# Fitting a helical binder to an integrase domain

A binder for the integrase SAM-like N-terminal domain-containing protein from Enterococcus faces a mixed chemical problem. It must cover exposed nonpolar side chains on one helix, meet the polar groups of a loop, and accommodate a neighbouring helix where leucine lies among glutamates.

Target sequence: MTGKTIKTTRRNFKTKKEAQQALAKLQVDFEQKGLQKTENETFQQVYGLWMETYETTVKEVTYMKTEIKFRKWILPKYGELRVNKVTVRIAQEITNQWAKETDQYRILHSTAKRVFEYAINLGIITTNPLSTL

Starting minibinder, 88 residues: GPLPGETPEERRARFRRARRRRIRADRLIQRTFRLFMRAARLFQRLLNAGAFRLARVILRRAERLFARLVALVAEEEAAVEEEEDAAQ

Backbone model:
Amino acid sequence: MTGKTIKTTRRNFKTKKEAQQALAKLQVDFEQKGLQKTENETFQQVYGLWMETYETTVKEVTYMKTEIKFRKWILPKYGELRVNKVTVRIAQEITNQWAKETDQYRILHSTAKRVFEYAINLGIITTNPLSTL
Amino acid sequence: GPLPGETPEERRARFRRARRRRIRADRLIQRTFRLFMRAARLFQRLLNAGAFRLARVILRRAERLFARLVALVAEEEAAVEEEEDAAQ
Repeated sequence: MTGKTIKTTRRNFKTKKEAQQALAKLQVDFEQKGLQKTENETFQQVYGLWMETYETTVKEVTYMKTEIKFRKWILPKYGELRVNKVTVRIAQEITNQWAKETDQYRILHSTAKRVFEYAINLGIITTNPLSTL
Repeated sequence: GPLPGETPEERRARFRRARRRRIRADRLIQRTFRLFMRAARLFQRLLNAGAFRLARVILRRAERLFARLVALVAEEEAAVEEEEDAAQ
């Protein structure tokens, strides 16, 4: 074993140990906090996770155009809302507001709908409040 | 050392393959660790915000990244052993 390979092996063993210790802490923290049973998930938090997945499935230009739609139009209306508290009525009111400001309101609605579909896939909600348009 | 019937050229090729595997594994270990730490930080933010179901999703991501890290460290160890054997 050369000096270079010994250094790399020792570093990577330490890296594994650091990750193991950090993971154990996350698991303990989750078990302790689970007793609180809070359901505070927001649209913006679900969107962040969805965009990580979406980024790997589309070309860079498409990703950028989608990000702009969320930043300019969708997150200002939905971002701070708790996903399990969005009703069909709330969704209709937001889409109606978009309709007064842009011809592209149907695209904004369908784009936002994908985040709620992802929330269903994660088990956070059971029905999509944007399923109608 | 040389394998039964292995030529010097074949041993050198085995050495170069093992070295490439080791270097690639090391690079992937470092990348996987960075992704793991990013997930750990996101987990803490979600947990502190009371977003337990999202925090659980991210915890499972961290668990998968750690499992990958363990596998890559084992791959690096195997590559180091083969590289040393081919060099003898």

The binder presented two helices joined by a short turn. All structures and binding effects were computed rather than measured. Each design was made from the best design so far and compared with it.

## The turn and its flanking helices

The first design changed leucine 46 to serine, phenylalanine 52 to glutamate and valine 70 to methionine, and the complex was predicted to be less stable. Binder Ser46 lost the packing against target Gln45, while binder Glu52 gave up target Lys33, Gln36 and Glu41. Binder Met70 still met target Lys16. Lost nonpolar surface near the turn was a plausible cause.

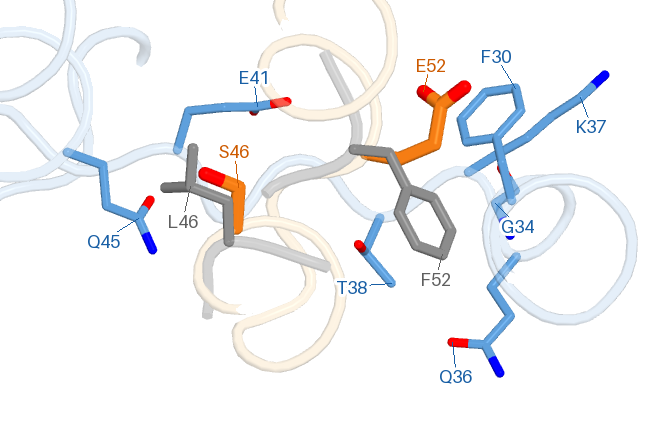
Phenylalanine 52 to glutamate and leucine 46 to serine, with old side chains gray, new ones orange, and target residues including Phe30, Gly34 and Gln45 blue. These views use one predicted model apiece and draw its polar contacts as dashes; some don't hold up in repeat predictions, and the text doesn't count them.

For phenylalanine 43 to isoleucine, the predicted outcome was a wash. Either side chain, projecting from the binder's first helix, lay against target Leu26 and Phe30, suggesting that this greasy patch did not require a ring.

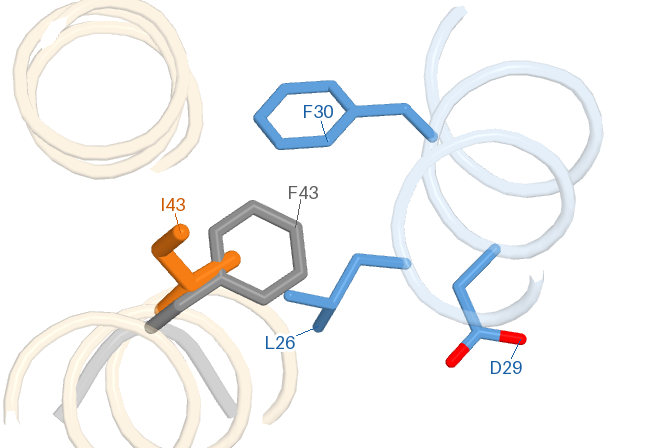
Phenylalanine 43 to isoleucine, beside target Leu26, Asp29 and Phe30.

With leucine 54 to glutamate, the modelled grip was no tighter or looser. Early in the binder's second helix, leucine had nestled among target Glu41, Gln45, Val46 and Ile124, whereas glutamate found no lasting partner. The contacts did not explain this tolerance.

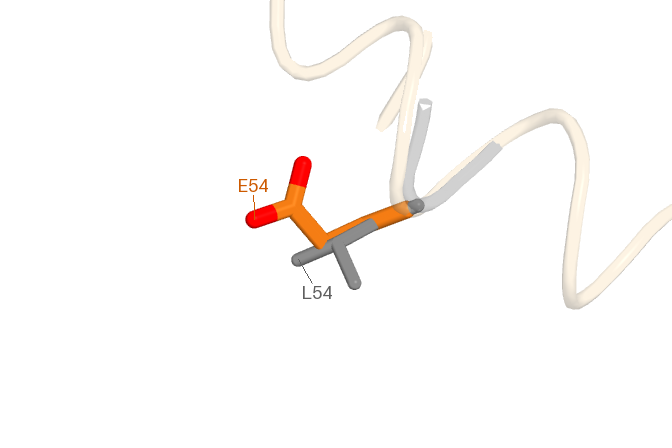
Leucine 54 to glutamate, with the old binder laid onto the new pose and no target residue close enough to draw.

Following phenylalanine 43 to leucine, leucine 47 to phenylalanine and glutamate 84 to glutamine, the computed complex was about equally stable. Binder Leu43 kept target Leu26 but lost Phe30, while the other edited positions kept their partners. The patch appeared to accept exchanges among large nonpolar residues.

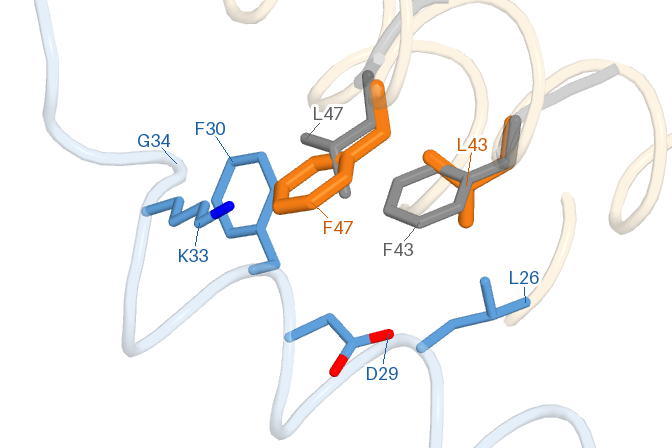
Leucine 47 to phenylalanine and phenylalanine 43 to leucine, near target Leu26, Asp29, Phe30 and Lys33.

Changing glutamate 84 to arginine was expected to match the best design so far. Near the binder's C terminus, arginine only grazed target Met1, where glutamate had packed, so that contact probably mattered little.

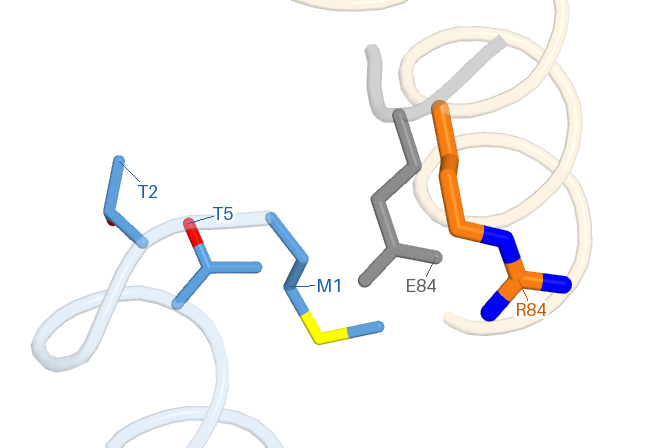
Glutamate 84 to arginine, near target Met1, Thr2 and Thr5.

With glycine 50 to arginine, phenylalanine 52 to glutamate and phenylalanine 66 to serine, predicted binding fell sharply. The pose shifted, and the binder's turn lost its backbone hydrogen bonds to target Thr38 and Asn40. Binder Glu52 scarcely reached the target, and binder Ser66 gave up the ring's packing against target Ala19, Gln20 and Leu23. Any of these losses could have contributed.

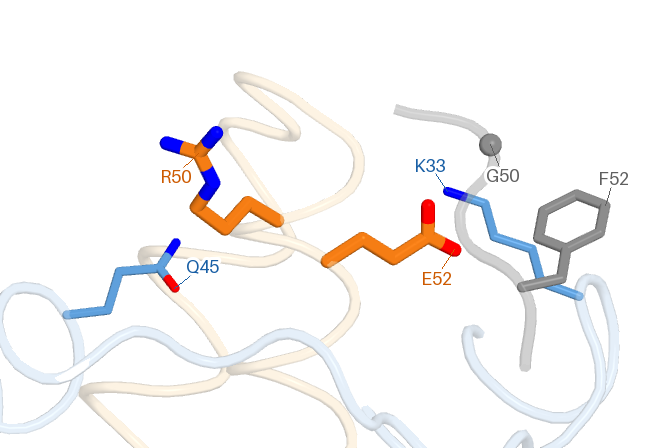
Phenylalanine 52 to glutamate and glycine 50 to arginine, near target Lys33 and Gln45, with the old binder laid onto the new pose.

Changing alanine 49 to isoleucine was predicted to make the complex less stable. At the end of the binder's first helix, alanine's backbone had hydrogen-bonded to target Asn40, but isoleucine merely brushed target Gln45. The salt bridge from binder Arg53 to target Glu41 also disappeared, suggesting that added bulk unsettled the turn.

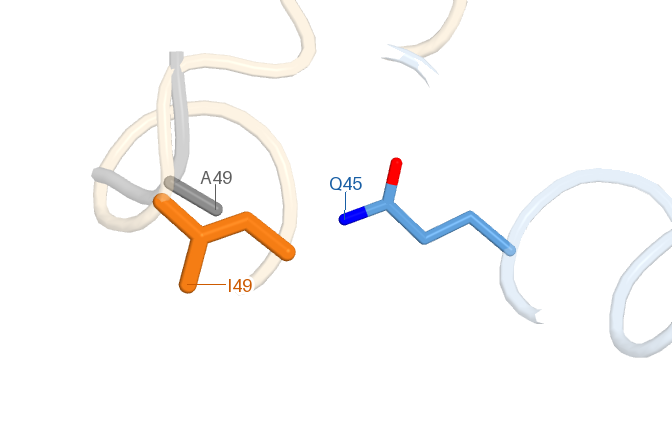
Alanine 49 to isoleucine, beside target Gln45.

## The target's N-terminal helix and central loop

For glutamine 30 to threonine, glycine 50 to glutamine and glutamate 76 to tyrosine, the computed result was neither gain nor loss. Binder position 30 had little contact to lose, and binder Gln50 still hydrogen-bonded to target Asn40. Binder Tyr76 traded target Asn12 for Thr5, Thr8 and Thr9, perhaps an even exchange. The starting sequence remained the best design so far.

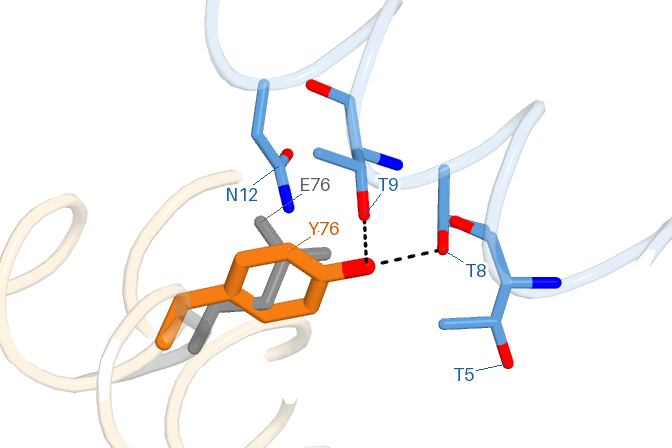
Glutamate 76 to tyrosine, among target Thr5, Thr8, Thr9 and Asn12.

With phenylalanine 52 to tyrosine, isoleucine 58 to serine and glutamate 77 to methionine, the modelled grip was tighter, and all three edits were carried forward. Binder Tyr52 kept the ring against target Lys33, Gly34 and Gln36 and added Thr38; a hydroxyl-bearing ring may suit this polar loop. Binder Ser58 largely withdrew from target Leu49, and position 77 had no steady partner before or after.

Binder Arg38 also gained salt bridges to target Glu52 and Glu55, although these had appeared without benefit in both designs that altered position 84. No single edit could be credited.

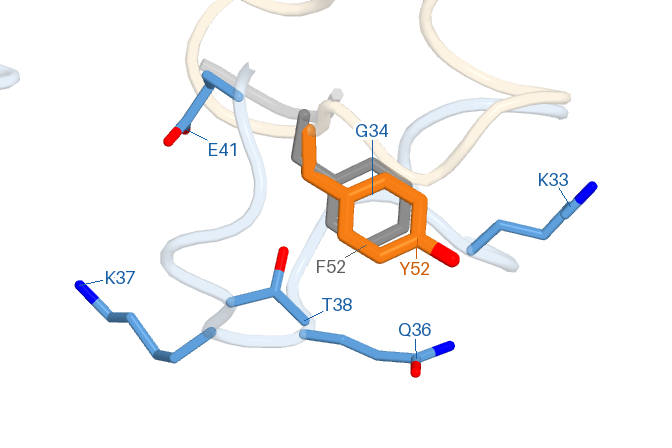
Phenylalanine 52 to tyrosine, beside target Lys33, Gly34, Gln36 and Thr38.

## Around target Leu49 and Glu52

Following alanine 49 to leucine, leucine 54 to tyrosine and serine 58 to alanine, the computed complex was less stable. The binder's new leucine took over target Glu41, Leu49 and Ile124 from position 54, whose tyrosine lay against target Asn121 and Leu122. Binder Ala58 made no lasting contact, and binder Arg38 lost its salt bridges. The larger residues may have forced a poorer fit.

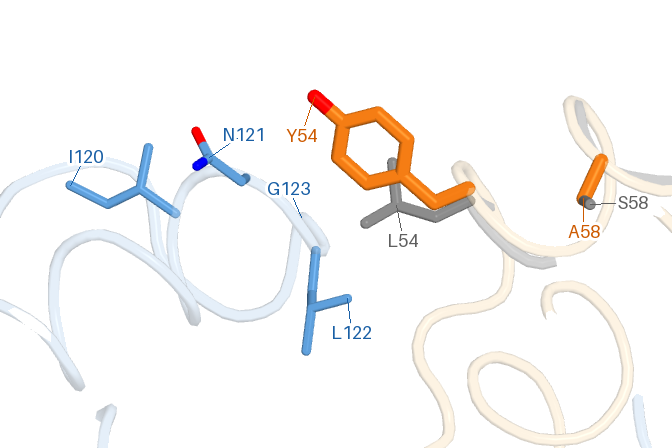
Leucine 54 to tyrosine and serine 58 to alanine, near target Asn121 and Leu122, with the old binder laid onto the new pose.

The design with leucine 42 to methionine, arginine 53 to valine and arginine 61 to phenylalanine was expected to bind far less tightly. Binder Met42 moved from target Leu49 to Gly48 and Glu52. Binder Val53 lost the salt bridge to target Glu41, while binder Phe61 lost the one to target Glu52 and hydrogen bonds to target Leu49, Thr53 and Tyr118. Removing both positive charges from this acidic surface probably hurt, though neither edit was tested alone.

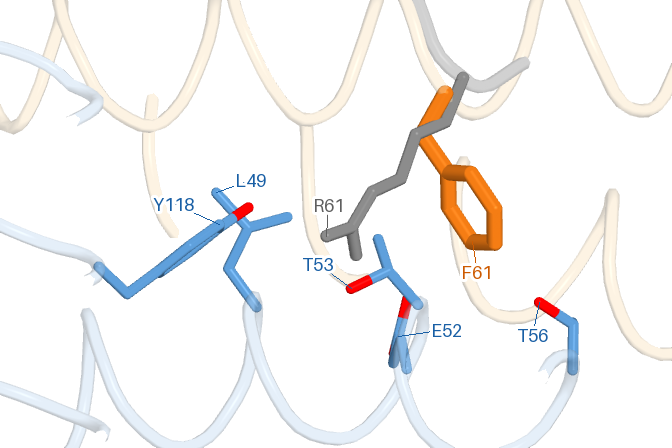
Arginine 61 to phenylalanine, near target Leu49, Glu52, Thr53 and Tyr118.

With phenylalanine 33 to lysine, alanine 40 to tyrosine and arginine 61 to tyrosine, predicted binding stayed about level. Binder Lys33 kept only target Thr15, and binder Tyr61 only target Thr53, while binder Tyr40 reached target Ala22 as well as Leu26. Either new contacts offset the losses, or binder Arg61 mattered less than its polar network suggested.

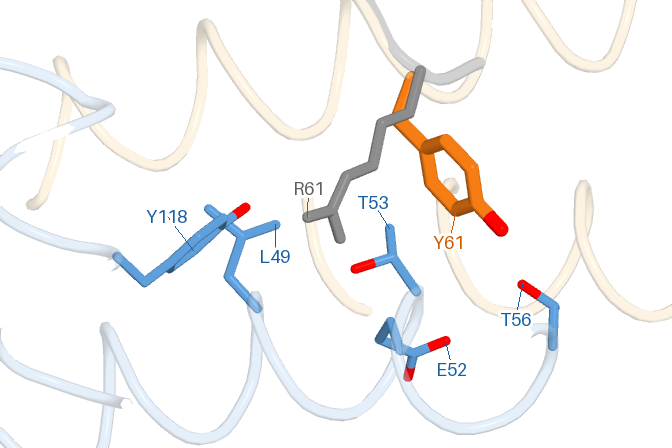
Arginine 61 to tyrosine, near target Glu52, Thr53 and Tyr118.

Changing leucine 42 to arginine was predicted to make the complex more stable, and this edit was carried forward. From the binder's first helix, arginine kept the packing against target Leu49, extended it to Gly48 and Glu52, and formed a salt bridge with that glutamate. Its hydrocarbon stem apparently did leucine's job while its charged tip paired with the acid.

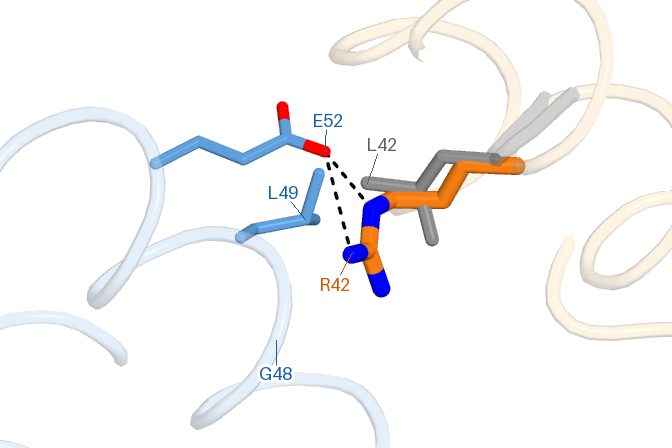
Leucine 42 to arginine, beside target Gly48, Leu49 and Glu52.

For leucine 46 to tyrosine, the predicted outcome was a large loss. Tyrosine retained target Gln45 and Leu49 and even hydrogen-bonded to the former's backbone. However, binder Gly50 lost its bond to target Asn40, and binder Tyr52 left target Thr38. The larger ring may have levered the turn away from the loop.

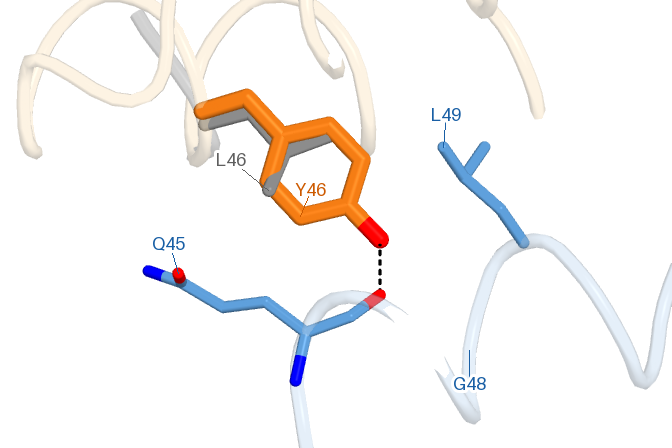
Leucine 46 to tyrosine, beside target Gln45, Gly48 and Leu49.

## The two ends of the interface

With glutamate 76 to threonine, the modelled grip was much as before. The shorter side chain lost its hydrogen bond to target Asn12, while binder Val73 and Met77 gained packing against target Phe13, possibly in compensation.

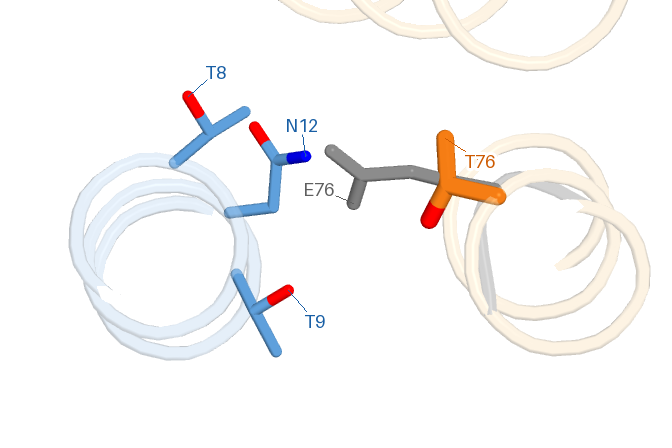
Glutamate 76 to threonine, near target Thr8, Thr9 and Asn12.

Following asparagine 48 to isoleucine, alanine 51 to glycine and glutamate 76 to lysine, the computed complex was less stable. Binder Lys76 kept target Asn12 and added a hydrogen bond to Thr8. Binder positions 48 and 51 lost only glancing contacts, but between them Gly50 lost its bond to target Asn40, again suggesting a disturbed turn.

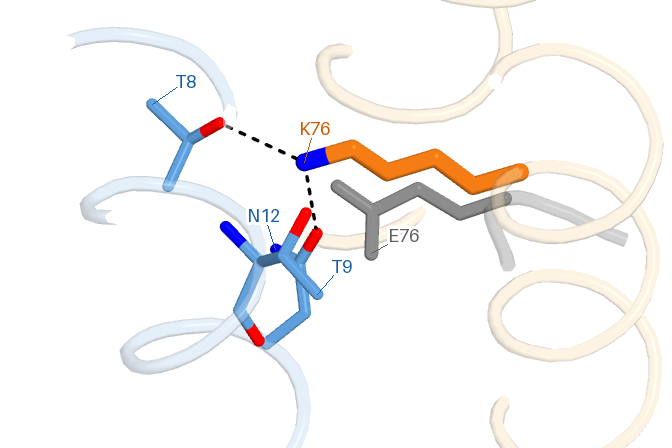
Glutamate 76 to lysine, near target Thr8, Thr9 and Asn12.

## The whole interface

The best design overall carried leucine 42 to arginine, phenylalanine 52 to tyrosine, isoleucine 58 to serine and glutamate 77 to methionine. It was predicted to bind better than the start, with a confidently modelled interface.

Final sequence: GPLPGETPEERRARFRRARRRRIRADRLIQRTFRLFMRAARRFQRLLNAGAYRLARVSLRRAERLFARLVALVAEEMAAVEEEEDAAQ

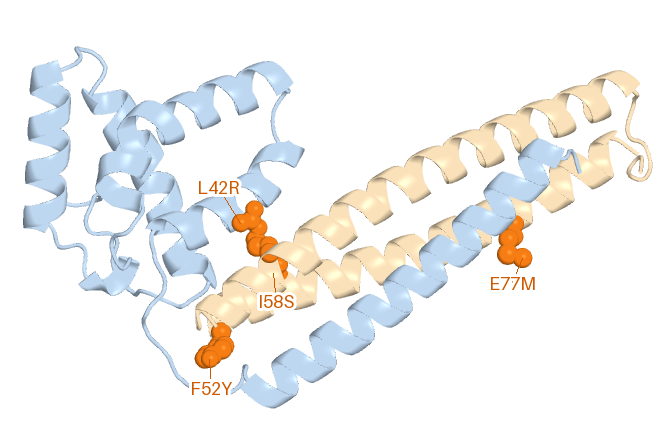
The final complex, with the target pale blue, the binder pale orange and side chains that differ from the start as orange spheres.

The predictions favored a nonpolar binder face, formed by Phe33, Phe36, Phe43, Leu47, Leu59 and Phe66, along the target helix bearing Ala19, Leu23, Leu26 and Phe30. Binder positions 43 and 47 accepted other large nonpolar residues. Beside target Leu49 and Glu52, arginine at binder position 42 gave the only gain traceable to one edit, joining binder Arg38, Arg53 and Arg61 opposite the target's glutamates. Binder positions 76 and 84 tolerated variety, and position 54 accepted glutamate.

Around the turn, the predictions favored a binder with leucine at 46, a small residue at 49, an aromatic ring at 52 and a hydrogen bond from position 50 to target Asn40. They argued most directly against tyrosine at 46 and isoleucine at 49. Less certainly, because the edits came in groups, they also argued against glutamate at 52, serine at 46 or 66, and removing the binder's charges at 53 and 61 together.